The target is a polymerase beta nucleotidyltransferase domain-containing protein from Candidatus Gribaldobacteria.

Target sequence, possibly a single domain: MVMNLKINKGKIKEIAQKYNLEMVLLFGSQVNGRTKPDSDIDIAYSAQKLLSTDEKIGLNNELCDLFHKDIVDQVDIRNANPLLLHEISTNSQLLFGKEIDYIKFRTRAFRVFIDSESLFKLKESLIKKRQKFLSEMIYAK

Starting nanobody, numbered sequentially: QVQLVESGGGLVQAGGSLRLSCAASGFISSEGPWAWYRQAPGKEREWVAAIFTSSDSQKYADSVKGRFTISRDNAKNTVYLQMNSLKPEDTAVYYCYVVQSRNYWGQGTQVTVSA

Modelled complex:
Amino acid sequence: MVMNLKINKGKIKEIAQKYNLEMVLLFGSQVNGRTKPDSDIDIAYSAQKLLSTDEKIGLNNELCDLFHKDIVDQVDIRNANPLLLHEISTNSQLLFGKEIDYIKFRTRAFRVFIDSESLFKLKESLIKKRQKFLSEMIYAK
Amino acid sequence: QVQLVESGGGLVQAGGSLRLSCAASGFISSEGPWAWYRQAPGKEREWVAAIFTSSDSQKYADSVKGRFTISRDNAKNTVYLQMNSLKPEDTAVYYCYVVQSRNYWGQGTQVTVSA
């Protein structure tokens, strides 16, 4: 699951300090090694305070410069829905931050995921029952 | 460098019991939960049970509630899965997983439940 992207850890640290970020994660295709020449860079972050719109724009510009990309997808971890949270947790690399904070984040994401899993399985079961019911109605005609 | 080693799998008749163990070969932060997953032939790997160290709580998939119990021995750096009232549909390779700064997975232990 190690990506081939070369990452300047010193520059990441400078950016994180400038924007008061507590944690910066690389996730998505760059971590799982399924990259194309134009593949997006996916960055998740947590900040001590919510970033303003101007700060988010500035952060994105610096990330684009760092990775030499026109587009970097950035996500405030606080805004991630449960499925995205799970992907970030399971397919990410810590670029900046305390290891213990990363473990705490992954623990929270894991708890949210397993709490949601029974609902996903129930949804699948109900869909299968409806499909079988509809199929039986068709054949009974 | 941490390695997870599962043991305790085997062949058992329906209604029987098995106790799986997962021992870590290095330092594991107490902040990360431990979990068991399983994968039956032709199926996706699915979560079975988890134990959260910081909240001292356990969670179970609906299919195993009341039959399986996850527990931990802090002194031995080991997690257990007590599996009672086993059914043929519990047949799978069981994997240990611990949430840390890296993904740590065991190599798996086979559980086979005959009718």
């Amino acid at each position: 699951m190690v990506m081939n992207l070369k990452i300047n850890k010193g520059k990441i640290k400078e950016i994180a300090q400038k924007y008061n970020l507590e944690m910066v994660l690389l996730f998505g295709s760059q971590v799982n090694g399924r990259t194309k020449p134009d593949s997006d860079i996916d960055i998740a972050y947590s900040a001590q305070k919510l970033l303003s719109t101007d700060e988010k724009i500035g952060l994105n510009n610096e990330l684009c410069d760092l990775f030499h990309k026109d587009i970097v997808d950035q996500v405030d971890i606080r805004n991630a829905n449960p499925l995205l949270l799970h992907e970030i947790s399971t397919n990410s690399q810590l670029l900046f931050g305390k290891e213990i904070d990363y473990i705490k984040f992954r623990t929270r994401a894991f708890r949210v995921f397993i709490d949601s899993e029974s609902l996903f399985k129930l949804k699948e079961s109900l869909i299968k029952k409806r499909q079988k019911f509809l199929s039986e109605m068709i054949y009974a005609k | 460098q941490v390695q997870l080693v599962e043991s305790g799998g085997g062949l058992v008749q329906a209604g029987g019991s098995l106790r799986l163990s997962c021992a870590a070969s290095g330092f594991i932060s107490s902040e990360g939960p431990w979990a068991w997953y399983r994968q039956a032939p032709g199926k996706e790997r699915e979560w079975v049970a988890a134990i959260f160290t910081s909240s001292d709580s356990q969670k179970y998939a609906d299919s195993v509630k009341g039959r399986f119990t996850i527990s931990r021995d802090n002194a031995k750096n080991t997690v257990y899965l007590q599996m009672n009232s086993l059914k043929p549909e519990d047949t799978a390779v069981y994997y240990c997983y611990v949430v840390q700064s890296r993904n740590y997975w065991g190599q798996g232990t086979q559980v086979t439940v005959s009718a």

All structures here are models, and the effects on binding are predictions that no experiment has tested.

## Mutant 1

Glu31→Tyr/Tyr97→Asn scores far below the starting nanobody, which remains the parent sequence. In the parent, Glu31 in CDR1 lies against the target's Ile100 and Lys104, while Tyr97 in CDR3 hydrogen-bonds to its Arg106. Asparagine may be too short to keep that bond, but the mutant cannot be placed reliably, so its contacts are unknown.

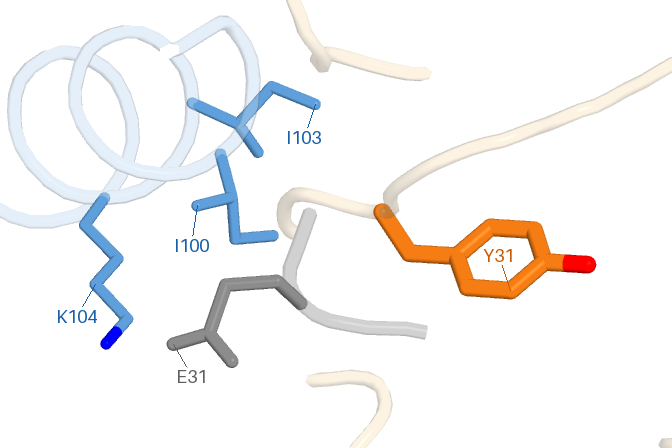
Glu31→Tyr overlaid on the parent pose near target Ile100, Ile103 and Lys104, with the old side chain gray, the new orange and target residues blue. Here and below, any dashes link polar atoms that lie close in one sampled model; only those that persist from model to model count as bonds in the text.

## Mutant 2

With Phe52→Gly/Ser55→Tyr, the modelled interface deteriorates sharply. In the parent's CDR2, Phe52 covers target Thr107, Phe110, Arg111 and Ile114, and Ser55 hydrogen-bonds to that arginine. No dependable binding mode emerges, plausibly because glycine removes a broad nonpolar surface, although the bulky tyrosine may contribute.

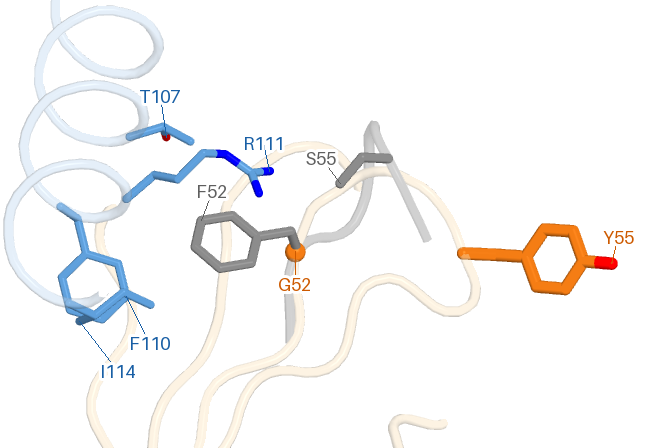
Phe52→Gly/Ser55→Tyr overlaid on the parent pose beside target Thr107, Phe110, Arg111 and Ile114.

## Mutant 3

Ser55→Asp/Val99→Leu/Ser101→Ala ranks better and becomes the parent sequence. Asp55 turns the hydrogen bond with target Arg111 into a salt bridge, and binder Ser57 gains a hydrogen bond to the same arginine. In CDR3, Leu99 meets target Arg106 and Phe110 as valine did, while Ala101 stays against target Glu99 but loses serine's hydrogen bond to it and its contact with target Ile103.

The binder's Ala35 and Tyr37 also leave Phe110, and Tyr97 loses its bond to Arg106. Charge pairing and leucine's larger surface may outweigh these losses, but their contributions cannot be separated.

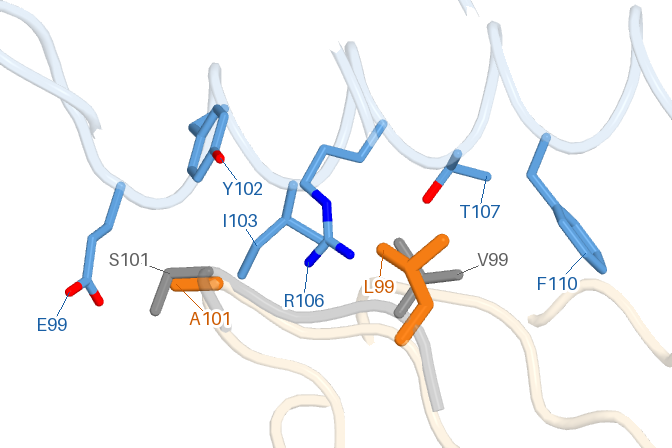
Val99→Leu and Ser101→Ala among target Glu99, Ile103, Arg106 and Phe110.

## Mutant 4

Lys59→Tyr/Arg102→Glu is predicted to be very harmful. The parent's Lys59, in CDR2, rests on target Ile114 and forms a salt bridge with target Asp115, whereas Arg102 in CDR3 only grazes target Arg106. Losing the salt bridge seems the likelier cause, though the mutant's geometry is too uncertain to confirm this.

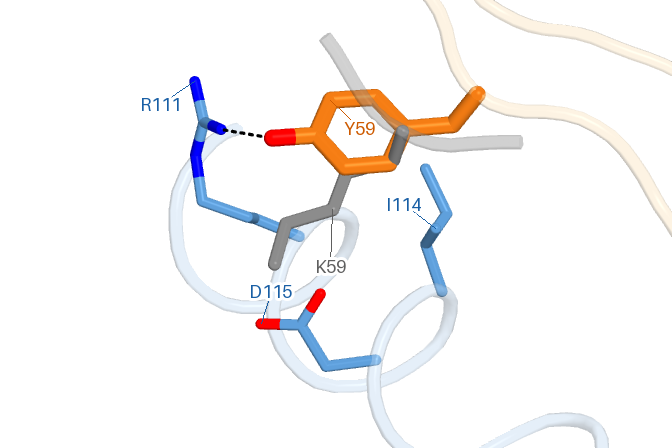
Lys59→Tyr beside target Arg111, Ile114 and Asp115.

## Mutant 5

Tyr97→His/Leu99→Met scores below the parent sequence. Tyr97 has only a marginal contact with target Arg106, and histidine makes no lasting contact. Met99 keeps leucine's target partners, Arg106 and Phe110, and framework Trp47 now reaches Phe110 too. These contacts do not explain the decline.

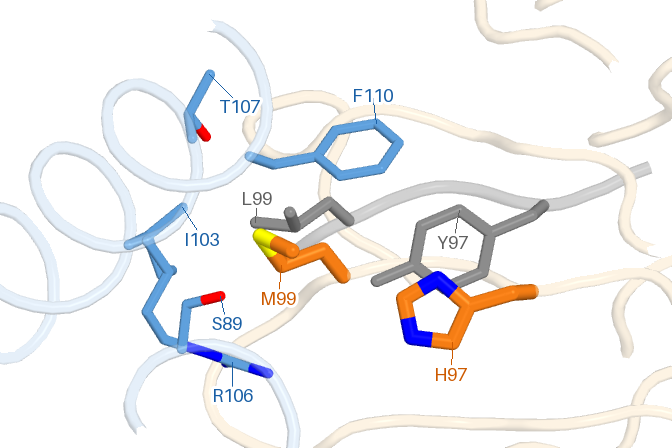
Tyr97→His/Leu99→Met near target Ser89, Arg106 and Phe110.

## Mutant 6

Ser54→Glu/Leu99→Phe/Ala101→Lys ranks far worse. Yet Glu54 in CDR2 gains a salt bridge to target Arg111, Lys101 gains one to target Glu99, and Phe99 adds target Ser89 and Thr90 to leucine's contacts. Framework Tyr37 engages target His86, while binder Ser57 releases Arg111.

Added contacts therefore need not mean a better fit. The ring may be too bulky, and exposed salt bridges often barely repay the cost of shedding water.

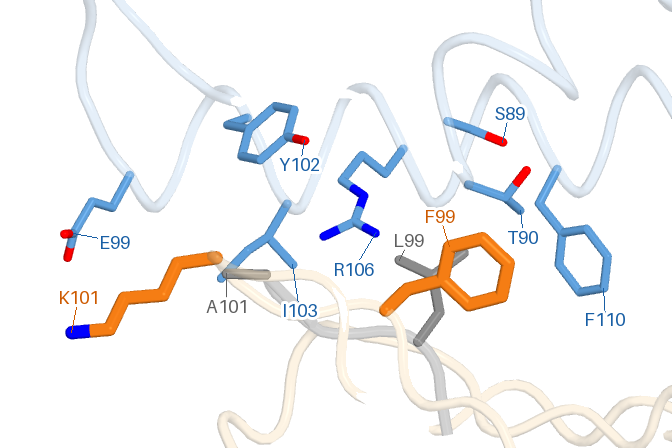
Leu99→Phe and Ala101→Lys with target Ser89, Thr90, Glu99, Arg106 and Phe110.

## Mutant 7

The modelled interface deteriorates greatly with Phe52→His/Ser54→Glu/Asn103→Gln. No reliable pose is found, so only the parent offers clues. Histidine puts a smaller, more polar ring where Phe52 meets target Phe110 and Ile114, and glutamine's extra length could disturb the hydrogen bond from Asn103, in CDR3, to target Arg106. Ser54 has little contact to lose.

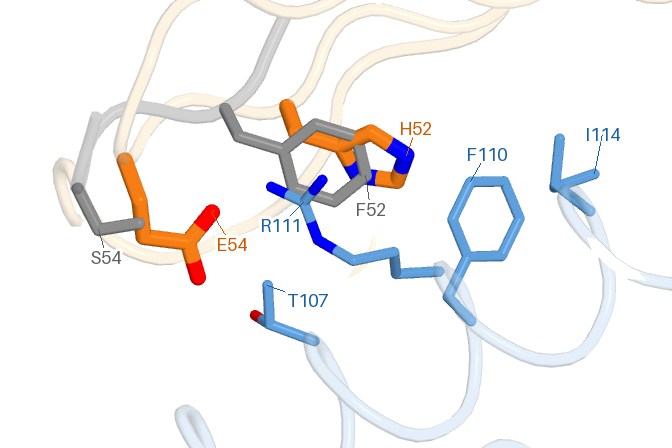
Phe52→His and Ser54→Glu near target Thr107, Phe110, Arg111 and Ile114.

## Mutant 8

Gly32→Asp/Phe52→Trp scores far below the parent sequence. Gly32 in CDR1 brushes target Ile103 and Thr107, but aspartate finds no stable partner. Trp52 holds target Phe110, Arg111 and Ile114 while losing Thr107. Binder Pro33 also leaves Thr107, Glu31 leaves target Ile100, and the Asp55 salt bridge breaks. The added bulk may pry CDR1 away from the target helix.

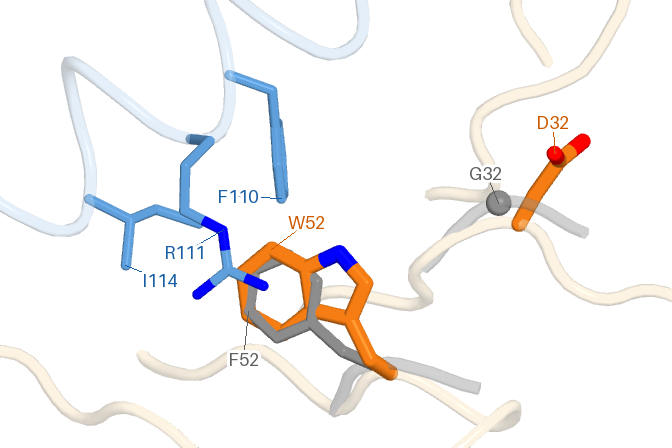
Gly32→Asp/Phe52→Trp with target Phe110, Arg111 and Ile114, the parent overlaid on the new pose.

## Mutant 9

Phe52→Trp/Asp55→Ala is predicted to be harmful. Alanine cannot pair with target Arg111, and the nanobody shifts, leaving Trp52 on target Phe110 and Arg111 but off Thr107 and Ile114. The same CDR1 contacts vanish as in mutant 8, now with Gly32 intact. This suggests that tryptophan fits poorly, although it is again not the only change.

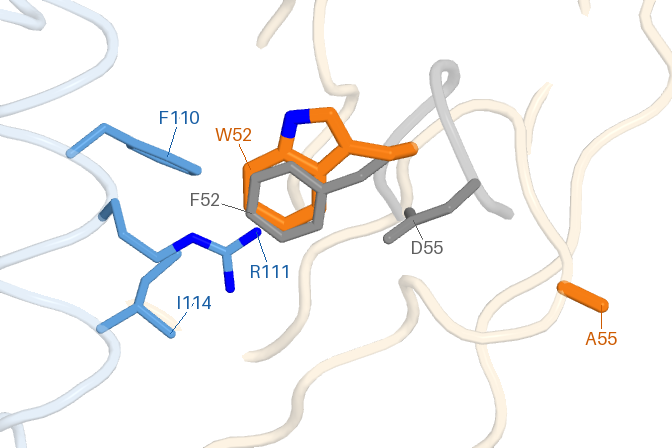
Phe52→Trp/Asp55→Ala with target Phe110, Arg111 and Ile114, the parent overlaid on the new pose.

## Mutant 10

Glu31→Val/Gln100→Asp ranks worse. Val31 touches target Ile103 in place of Ile100 and Lys104, and binder Ser57 loses its bond to target Arg111. Position 100 in CDR3 hydrogen-bonds to target Arg106 through the backbone, and that bond survives. Glutamate's reach and its negative charge near Lys104 may be what is missing, though Asp100 could share the cost.

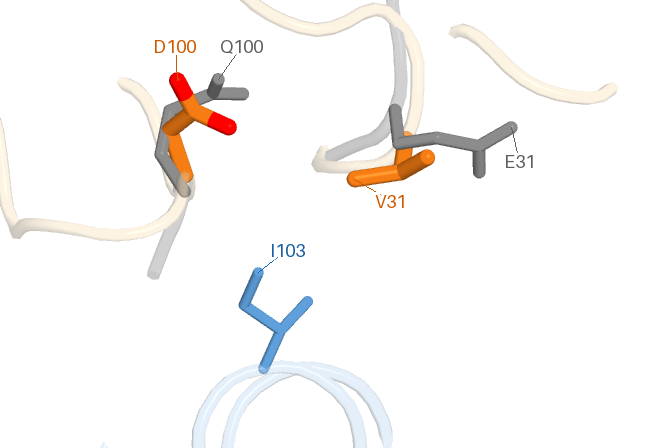
Glu31→Val/Gln100→Asp near target Ile103, the parent overlaid on the new pose.

## Mutant 11

With Pro33→Asp/Arg102→Trp, the modelled interface deteriorates. Pro33 in CDR1 sits against target Thr107 and Phe110, whereas aspartate retains only Phe110. Trp102, like arginine, hardly reaches target Arg106. The nanobody moves, and its Phe52 also loses Thr107. A charged group is probably a poor match for the nonpolar face of Phe110.

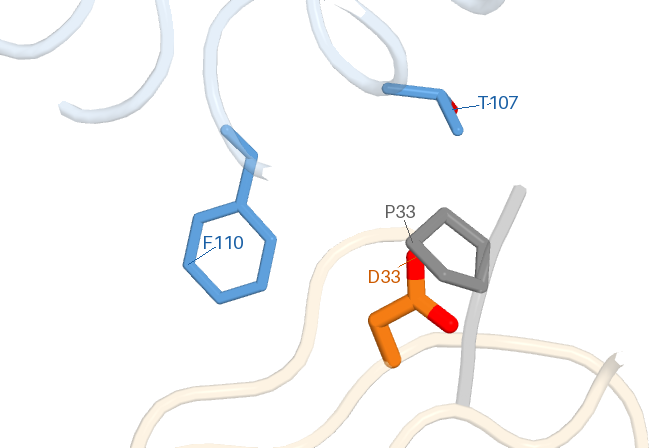
Pro33→Asp beside target Thr107 and Phe110.

## Mutant 12

Ser29→Phe/Phe52→His/Lys59→Asp scores far below the parent sequence. The mutant has no trustworthy placement. Ser29 in CDR1 merely skims target Ile100 in the parent, so the other changes are the stronger suspects: histidine makes a central contact more polar, and Asp59 would replace the salt bridge to target Asp115 with like-charge repulsion.

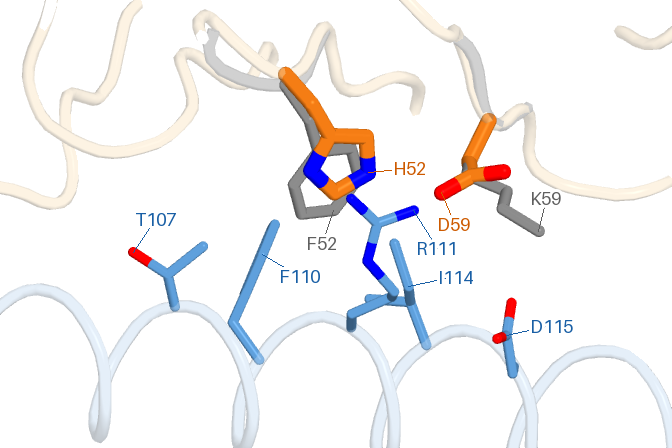
Phe52→His and Lys59→Asp overlaid on the parent pose near target Phe110, Arg111, Ile114 and Asp115.

## Mutant 13

Gly32→Ala/Asp55→Asn/Leu99→Glu is predicted to be severely harmful, and its contacts cannot be assigned with confidence. Alanine adds bulk near target Thr107, asparagine removes the charge facing target Arg111, and glutamate puts a carboxylate where leucine meets target Arg106 and Phe110. Even beside an arginine, this last site may prefer a nonpolar side chain.

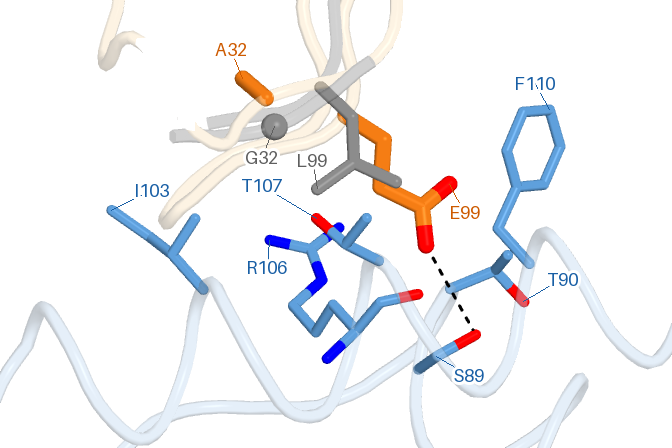
Gly32→Ala and Leu99→Glu among target Ile103, Arg106, Thr107 and Phe110.

## Mutant 14

Phe52→Leu/Leu99→Ala/Ala101→Val ranks much worse, with no well-defined complex. All three positions stay nonpolar, but two side chains that cover target Phe110 shrink, while valine adds a branch beside target Glu99. Size and shape appear to matter as well as hydrophobicity.

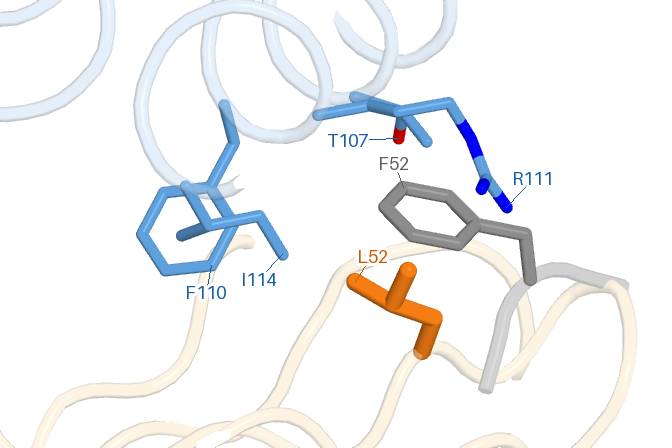
Phe52→Leu beside target Thr107, Phe110, Arg111 and Ile114.

## Mutant 15

The modelled interface deteriorates steeply with Gly32→Leu/Asp55→Gly. Despite its size, Leu32 only grazes target Ile103, and Gly55 forfeits the salt bridge to target Arg111. The binder's Pro33 and Phe52 both lose target Thr107, and its Glu31 loses target Ile100. As in mutant 8, a side chain at position 32 may keep CDR1 from settling against the helix.

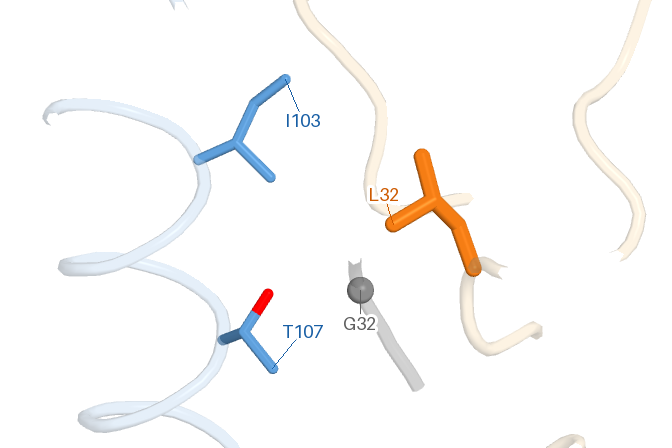
Gly32→Leu near target Ile103 and Thr107.

## Mutant 16

Pro33→Leu/Asn103→Asp scores above the parent sequence, and both changes are kept. Leu33 preserves proline's contacts with target Thr107 and Phe110, while Asp103 converts a hydrogen bond with target Arg106 into a salt bridge. Binder Gly32 gains a backbone hydrogen bond to Thr107, Glu31 reaches target Ile103, and Trp47 meets Phe110.

In exchange, Phe52 leaves target Ile114, and Asp55 and Ser57 lose their bonds to target Arg111. Replacing the rigid proline may let CDR1 seat more closely, but the new charge pair could equally explain the gain.

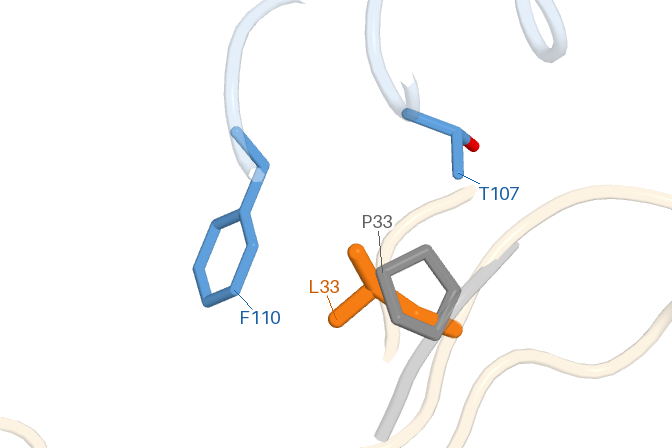
Pro33→Leu beside target Thr107 and Phe110.

## What the predictions favor

The best design is mutant 16, which carries Pro33→Leu/Ser55→Asp/Val99→Leu/Ser101→Ala/Asn103→Asp. It ranks far better than the starting nanobody, and its interface is predicted with confidence.

Final sequence: QVQLVESGGGLVQAGGSLRLSCAASGFISSEGLWAWYRQAPGKEREWVAAIFTSDDSQKYADSVKGRFTISRDNAKNTVYLQMNSLKPEDTAVYYCYVLQARDYWGQGTQVTVSA

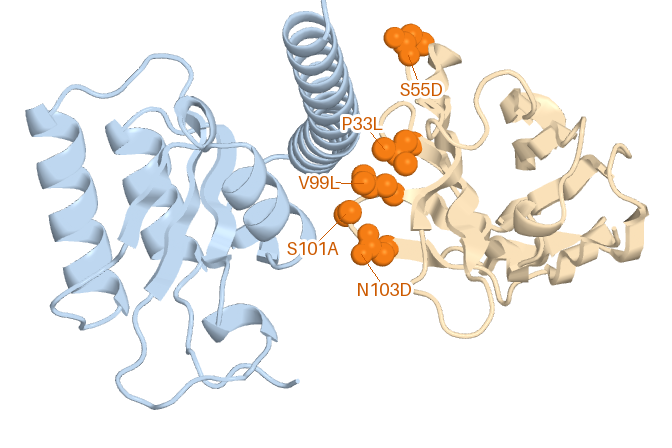
The final complex, with the target pale blue, the binder pale orange and side chains that differ from the start as orange spheres.

The predictions favor nonpolar cover for target Phe110, supplied by the binder's Leu33, Trp47, Ala50 and Phe52. Opposite charges flank this patch along the helix: binder Asp103 pairs with target Arg106, and binder Lys59 with target Asp115. Arg106 also receives packing from Leu99 and backbone hydrogen bonds from Gln100 and Ala101. In CDR1, the models favor a long Glu31 across target Ile100, Ile103 and Lys104, and a glycine at position 32 beside target Thr107. Asp55 is retained, but its salt bridge appears dispensable.

Because every mutant combines changes, the preferences at single positions are inferences. In the binder, the predictions disfavor replacing Phe52 or Lys59, adding a side chain at 32, placing aspartate at 33, and exchanging Leu99 for methionine, phenylalanine, glutamate or alanine. They also give no reason to pursue contact between binder Tyr37 and target His86, which appears only in mutants that rank worse.